Binding a helix and its neighboring loops in a DUF4145 domain

A binder for the DUF4145 domain-containing protein of Nitzschia inconspicua faced a chemically mixed site. Nonpolar side chains lay among charged ones, and a helix ended in a loop rich in polar groups. The problem was to cover the oily surface while giving each polar group a substitute for the water it lost. Every structure and binding outcome described here was computed, and none was measured.

Target sequence: MGGTTSKYSHIANDFELAIRSSKDLEHILETEFGAQGKGLHEKISSIETSLPPDLVRNMRYLATIRNKLVHEHDFNKIPERQKFVAKFEQSTIQLKKAIEDRRRARGVNESSGGCIIC

Starting binder, a 69-residue miniprotein: SARQRAIRIAKANLKLAKKKGDIALADLSQLALDVLQGPDAESPKAKRKGGILMSKIKLHRQQMAAQQQ

Predicted complex (target, then binder):
Amino acid sequence: MGGTTSKYSHIANDFELAIRSSKDLEHILETEFGAQGKGLHEKISSIETSLPPDLVRNMRYLATIRNKLVHEHDFNKIPERQKFVAKFEQSTIQLKKAIEDRRRARGVNESSGGCIIC
Amino acid sequence: SARQRAIRIAKANLKLAKKKGDIALADLSQLALDVLQGPDAESPKAKRKGGILMSKIKLHRQQMAAQQQ
Repeated sequence: MGGTTSKYSHIANDFELAIRSSKDLEHILETEFGAQGKGLHEKISSIETSLPPDLVRNMRYLATIRNKLVHEHDFNKIPERQKFVAKFEQSTIQLKKAIEDRRRARGVNESSGGCIIC
Repeated sequence: SARQRAIRIAKANLKLAKKKGDIALADLSQLALDVLQGPDAESPKAKRKGGILMSKIKLHRQQMAAQQQ
């Protein structure tokens, strides 16, 4: 996903692009931040104070587009596909940094976990 | 009935999606089933929501078929 996220730019189908993007973000928020909720907007809200505001705005834009594609009758394309991909890629970069920063702040407890789970 | 036909179509698309690994088709199909088989499935709101989801399934499949040409 990281520096080789160009695979999302190769997805020609807008439903596939939007739905996969939201599922990937939801998974990261669940596993790394303990986010809870039915969809991406709700998961963001559950941990919003733990995230930079610009990251939150980018992810909410992505969530809104996906929800419109799925639920709005006349909304059948991503309006600015390159912008969508760029915001998704920016969001994943920002999330990786936030995850790294959280792990450093909590110390090396997890990196020595094999020893403490012993 | 139109609802029962839509349920059959959505179930068929869910099975196809799982066979092909099509995550978007699977999600759209499951959402459609949740609405079509959920509470108040015969209400005007649920009928509109289900109809929109069925049209999204059709559009997605058309786009996927065009990509394979």

The starting binder used two helices. On its second helix, Ile23, Ala24, Asp27 and Leu28 covered a target surface formed by Phe15, Glu16, Ile19, Lys23 and Val70, with Asp27 making a salt bridge to Lys23. On its third, Ile52 rested against the target's His71 and His73. The binder's Lys56 lay along the target's Phe15, Leu69 and Val70, and hydrogen-bonded to Asn76 and the backbone of Leu69, Glu72 and Phe75. Farther along, the binder's Leu59, His60, Gln63, Met64 and Gln67 met the region around the target's Ala12, Asn13 and Phe15. Each trial made replacements in the running best, initially this design.

The first trial combined L31D and L59A: a far worse binder, by prediction. Position 31 only grazed the target's Arg66 and Val70, before and after, and the aspartate found no salt bridge. Ala59 still met the target's Phe15 and Asn76, while the binder's Gln63 traded its hydrogen bond to Asn13 for bonds to the target's backbone. A smaller nonpolar cover over Phe15 and an unpaired charge near Val70 were both plausible costs.

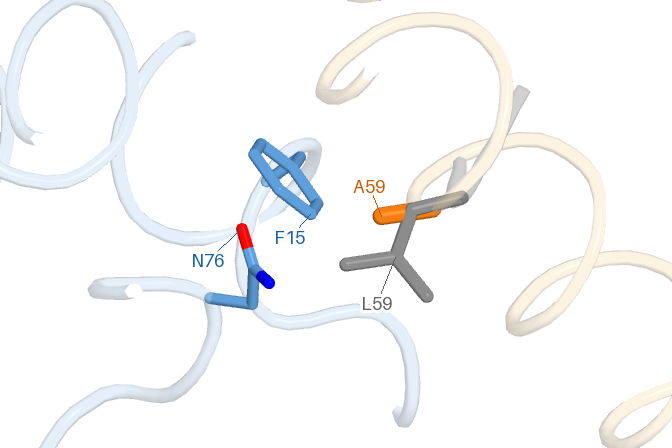
L59A beside the target's Phe15 and Asn76, with the old side chain in gray, the new one in orange and target residues in blue. In every panel, a dashed line is a polar contact in that particular model; the description keeps to bonds found in a majority of the models.

In trial 2, I52M with Q67L was a large predicted loss for binding. Met52 kept isoleucine's contacts with the target's His71 and His73 and added Val70, while Leu67 touched Ala12 as glutamine had. The contacts did not explain the loss.

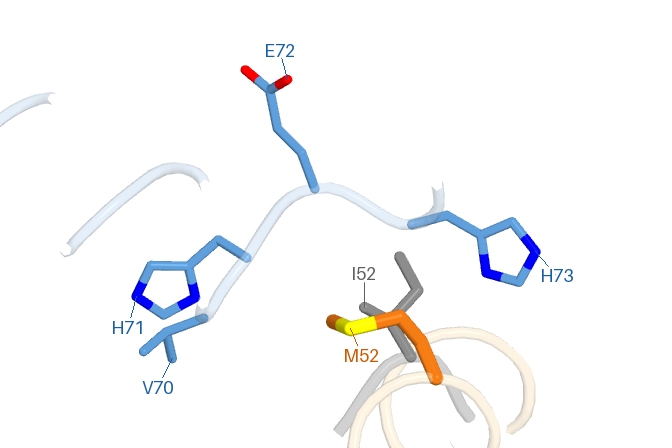
I52M beside the target's Val70, His71, Glu72 and His73.

The binder with A24Q and D27F, in trial 3, was modelled as a much weaker hit than the running best. It could not be placed reliably on the target. Ala24 had fitted against the target's Phe15, Glu16 and Ile19, where glutamine may have lacked room, and phenylalanine could not reproduce Asp27's salt bridge to the target's Lys23.

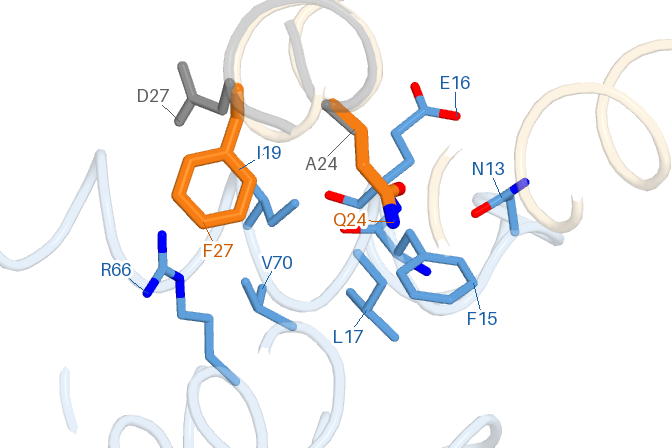
A24Q and D27F laid onto the earlier design's pose, near the target's Phe15, Glu16, Ile19 and Arg66.

Trial 4 paired I52F with K56R: a far worse binder in the prediction, with no dependable bound arrangement. Arginine preserved the charge, but its broad, flat guanidinium may not have fitted among the backbone oxygens that accepted lysine's compact ammonium group. Phenylalanine might equally have crowded the target's His71 and His73.

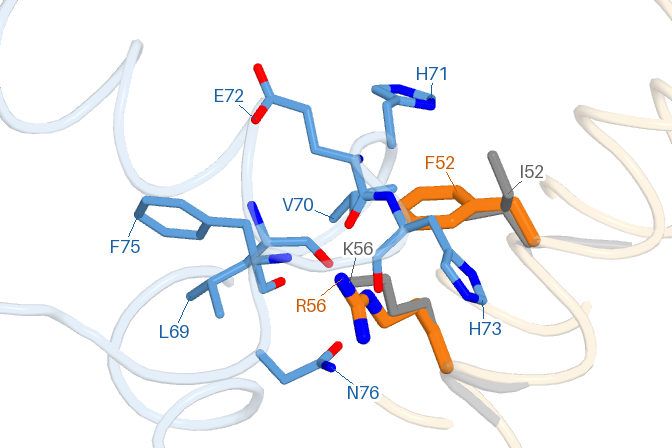
I52F and K56R laid onto the earlier design's pose, near the target's Leu69 to His73, Phe75 and Asn76.

In trial 5, Q63W with Q67E was a computed loss for binding. Trp63 lay against the target's Ala12 and Asn13, giving up glutamine's hydrogen bond to Asn13 and its contact with Phe15. Glu67 only brushed the target, and the binder's Met64 lost touch with Asn13. The large ring apparently did not repay what this end of the helix had surrendered.

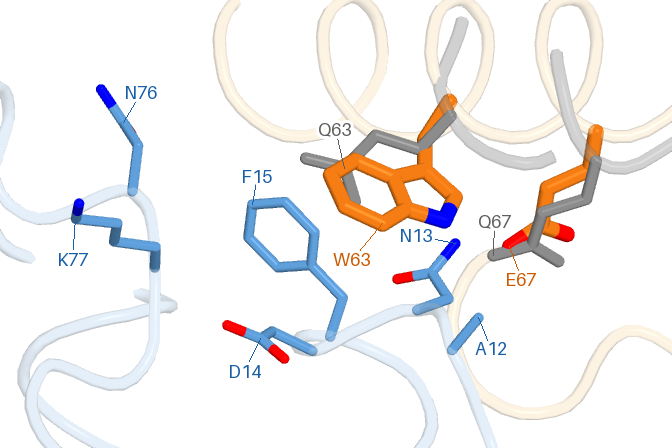
Q63W and Q67E beside the target's Ala12, Asn13, Asp14 and Phe15.

The binder with H60M and Q67D, in trial 6, was predicted to be a comparable hit to the running best, which stayed in place. Met60 kept a hydrogen bond to the target's Asn13 through backbone and lay against Phe15 and Glu16. Asp67 scarcely reached the target, and the binder's Gln63 and Met64 lost their respective hydrogen bond and contact with Asn13. Either those interactions mattered little, or methionine compensated for them.

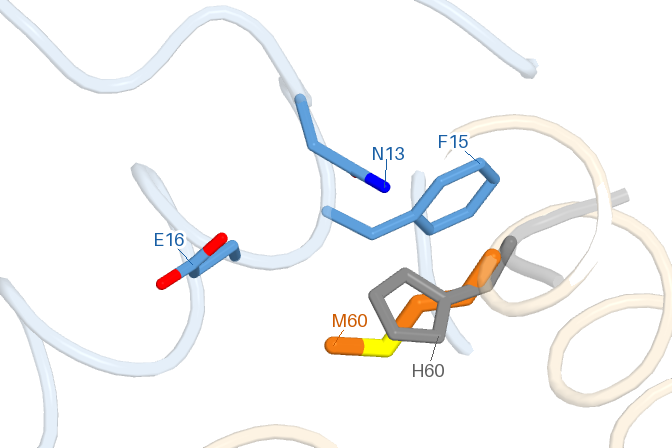
H60M beside the target's Asn13, Phe15 and Glu16.

Trial 7 joined I52M to K56E: a far worse predicted binder, for which no trustworthy complex emerged. Glutamate put a negative charge, unable to donate hydrogen bonds, where Lys56 had engaged the target's backbone oxygens. That was a likely cause, although I52M had already appeared in another large loss.

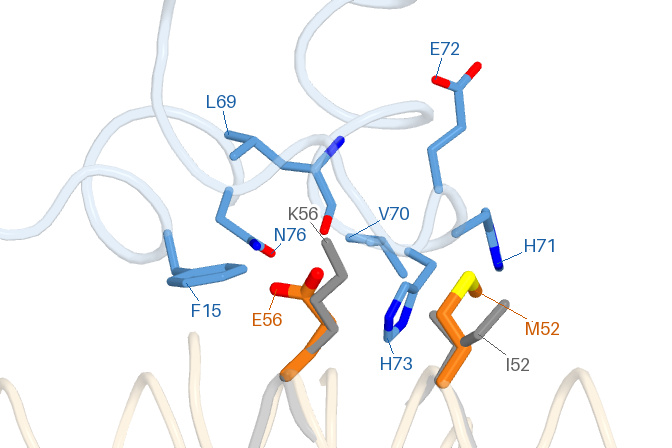
I52M and K56E laid onto the earlier design's pose, near the target's Leu69 to His73 and Asn76.

In trial 8, K47R with Q62K was binding-neutral in the model and was not retained. Neither position made lasting contact with the target before or after, which probably explained the indifference.

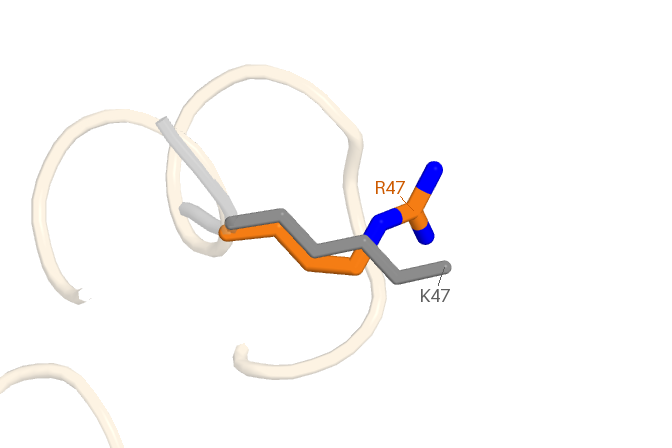
K47R, with no target residue close enough to be drawn.

The binder with D27E and A66E, in trial 9, was a stronger predicted hit than the running best. Glu27 kept aspartate's contacts with the target's Ile19 and Lys23 and formed salt bridges to both Lys23 and Arg66. The extra methylene evidently let the carboxylate reach both cations. The binder's Ala24 lost its close fit against the target's Glu16, and binder position 66 stayed clear of the target. Glu27 was thus the likelier source of the gain, though it was not tested alone. Both replacements entered the running best.

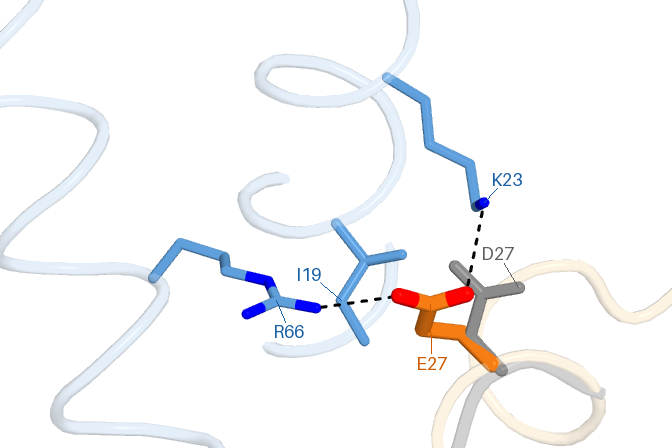
D27E beside the target's Ile19, Lys23 and Arg66.

Trial 10 introduced L53F and L59R: a far worse binder, as computed. Leu53 had just skimmed the target's Val70, whereas Phe53 pressed against Val70 and His71. Arg59 retained the contacts with the target's Phe15 and Asn76 but gained no polar partner. Placing a charge on that partly nonpolar patch may have been costly, and the added contact at position 53 did not rescue the pair.

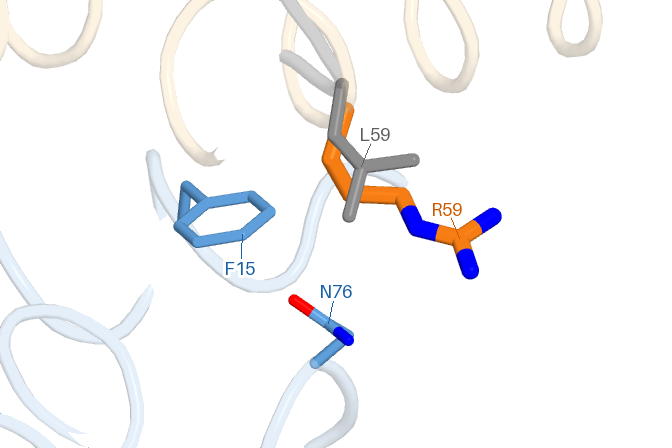
L59R beside the target's Phe15 and Asn76.

In trial 11, K49V with I52L was a large modelled loss for binding, and the bound position became uncertain. Lys49 had made only glancing contact with the target's His71, while Ile52 had rested on both His71 and His73. Leucine's different branching might have spoiled that fit, or valine, a poorer helix former than lysine, might have unsettled the binder.

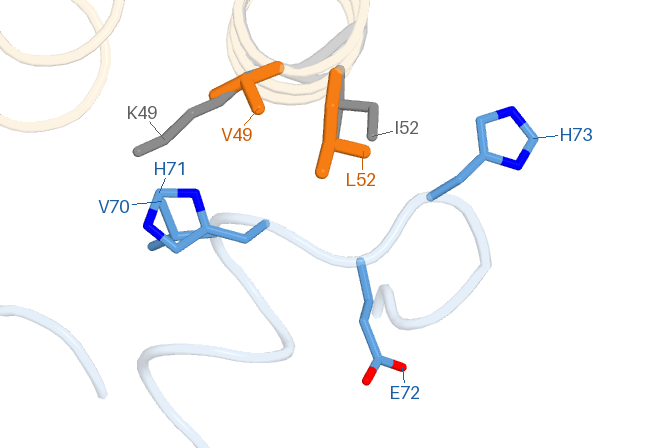
K49V and I52L laid onto the earlier design's pose, near the target's Val70, His71, Glu72 and His73.

The binder with E27D and L53F, in trial 12, was predicted to be a much weaker hit than the running best. Asp27 kept the salt bridge to the target's Lys23 but lost the one to Arg66. Phe53 again met the target's Val70 and His71, and the binder's His60 came off Phe15. The shortened acid was a probable contributor, although Phe53 had now featured in two large losses.

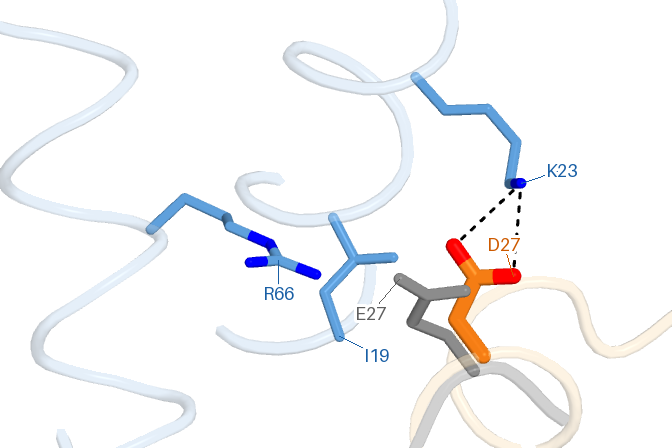
E27D beside the target's Ile19, Lys23 and Arg66.

Trial 13 combined A24R and L31H: a far worse binder by prediction, without a credible docking position. Ala24 had sat close enough to touch the target's Phe15 and hydrogen-bond through backbone to Glu16, so arginine probably demanded too much space. Histidine also made position 31 more polar near the target's Val70.

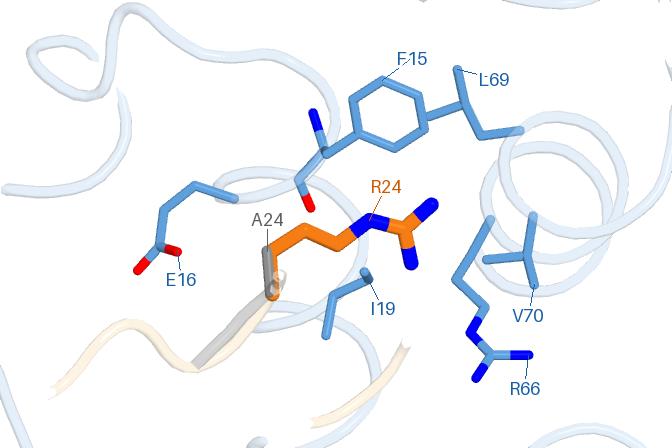
A24R laid onto the earlier design's pose, near the target's Phe15, Glu16 and Ile19.

In trial 14, E27D with L59Q was a large predicted loss for binding. The salt bridge to the target's Arg66 disappeared again. Gln59 stayed against the target's Phe15 and acquired a hydrogen bond to Asn76, but this did not make up for the changes. Like the alanine and arginine variants, the result was consistent with a preference for leucine's nonpolar bulk.

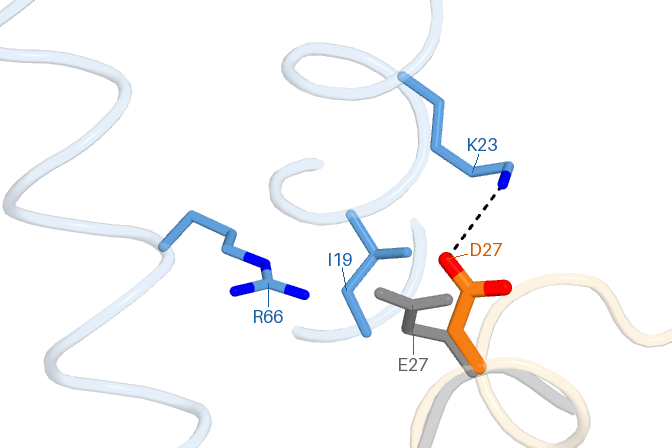
E27D near the target's Ile19, Lys23 and Arg66.

The binder with E27D and K56Q, in trial 15, was computed to be a much weaker hit than the running best. It adopted a different pose. Gln56 hydrogen-bonded to the target's Asn13, abandoning the whole network around Leu69, Glu72, Phe75 and Asn76, while Asp27 paired only with Lys23. Since aspartate had been compatible with the original pose, the shift suggested that Lys56 fixed the binder's position.

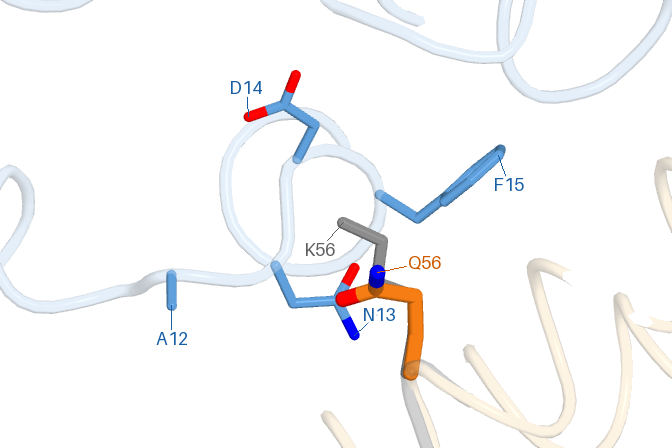
K56Q with the old binder laid onto the new pose, near the target's Ala12, Asn13, Asp14 and Phe15.

Trial 16 paired L53M with L59R: a far worse binder in the model. Met53 made firmer contact with the target's Val70 than leucine had, and Arg59 again lay against Phe15 and Asn76 without a polar partner. Its recurrence cast suspicion on arginine, though both of its trials also altered position 53.

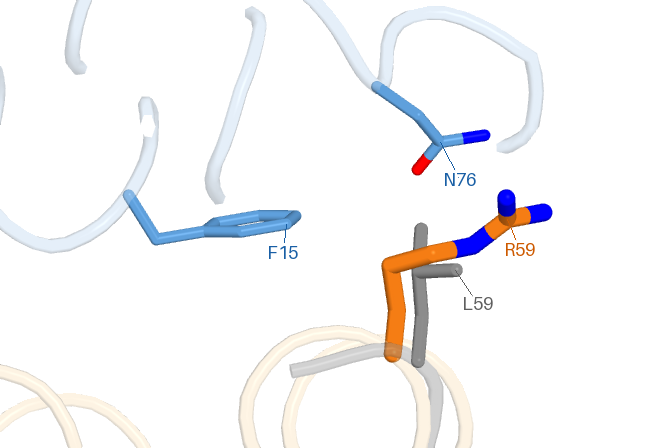
L59R near the target's Phe15 and Asn76.

In trial 17, E27D with L31E was a large computed loss for binding, leaving no convincing complex. Leu31 had lain at the margin of the target's Arg66 and Val70, yet an acid there evidently could not stand in for Glu27. As with aspartate and histidine, a polar group may have suited this position poorly.

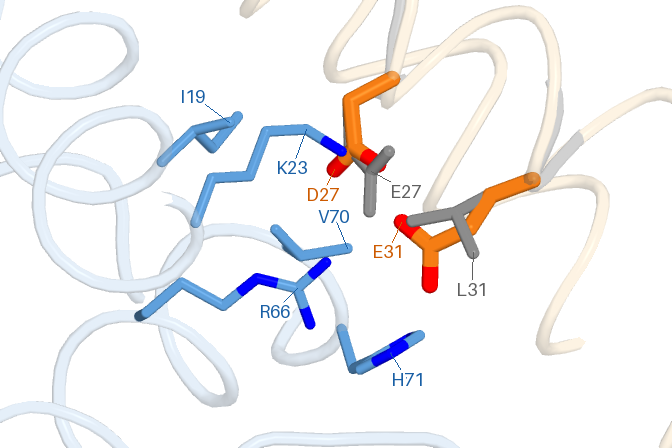
E27D and L31E laid onto the earlier design's pose, near the target's Ile19, Lys23, Arg66 and Val70.

The binder with E27D and L53E, in trial 18, was a much weaker predicted hit than the running best. Its placement was again unreliable. Aspartate had allowed a defined complex elsewhere, so a charge replacing Leu53 near the target's nonpolar Val70 probably added to the damage.

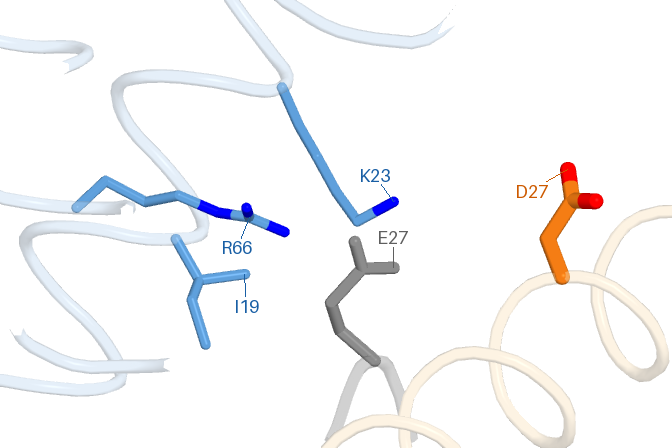
E27D laid onto the earlier design's pose, near the target's Ile19, Lys23 and Arg66.

Trial 19 combined I52V and H60Y: a better binder, by prediction. Val52 kept the contacts with the target's His71 and His73, and the binder's Lys56 now touched His73 too. Tyr60 lay against the target's Asn13 and Phe15, without histidine's hydrogen bond. The binder's Ala24 shifted from Phe15 toward Glu16, and Glu27 lay less closely against Lys23 while keeping its salt bridges. Valine may have allowed a closer seat while preserving isoleucine's branching, and tyrosine may have covered Phe15 better, but their contributions could not be separated. Both were carried forward.

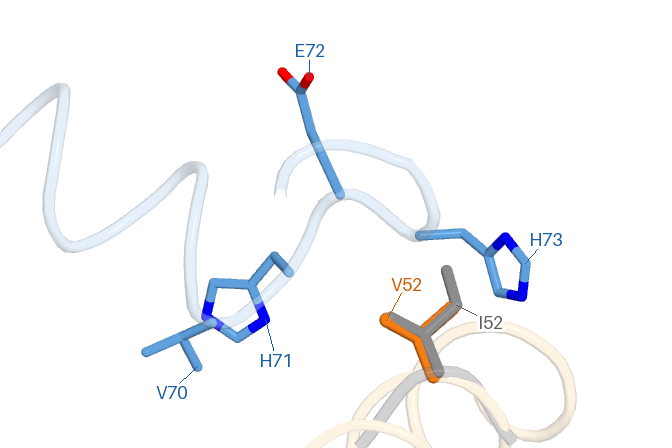
I52V beside the target's Val70, His71, Glu72 and His73.

That design, carrying D27E, I52V, H60Y and A66E, was the best overall. It was predicted to bind far better than the start, and its interface was modelled with confidence.

Final binder: SARQRAIRIAKANLKLAKKKGDIALAELSQLALDVLQGPDAESPKAKRKGGVLMSKIKLYRQQMAEQQQ

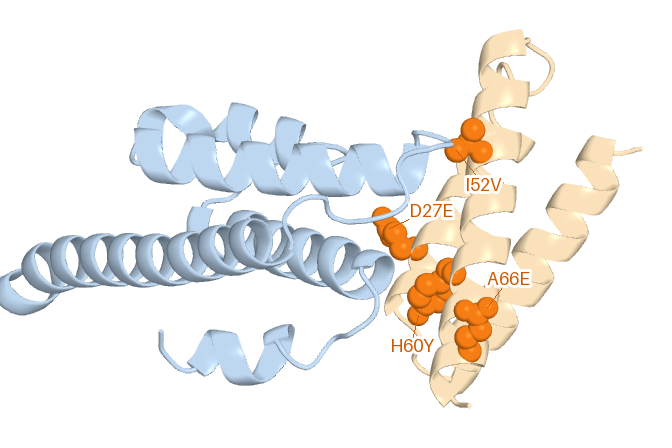
The final complex, with the target in pale blue, the binder in pale orange and the side chains that differ from the start as orange spheres.

Although replacements were always tested in pairs, the predictions favored a consistent kind of binder. It had lysine at position 56, donating hydrogen bonds where the target's helix turned into a loop, and glutamate at 27, long enough to bridge the target's Lys23 and Arg66. Nonpolar side chains surrounded these charges: Ile23 against the target's Arg20 and Lys23, a small alanine at 24 and Leu28 against Ile19, and a compact, beta-branched valine at 52 against His71 and His73. The target's Phe15 was covered by the binder's Leu59, Tyr60 and Gln63, with Gln63 also hydrogen-bonding to Asn13.

The predictions disfavored designs that replaced Lys56, even with arginine, shortened Glu27, enlarged Ala24, or put leucine, methionine or phenylalanine at 52. They also favored keeping the leucines at 31, 53 and 59, since no variant that changed one held its ground, even when it gained contacts. The clearest latitude lay at binder positions 47 and 62, away from the target.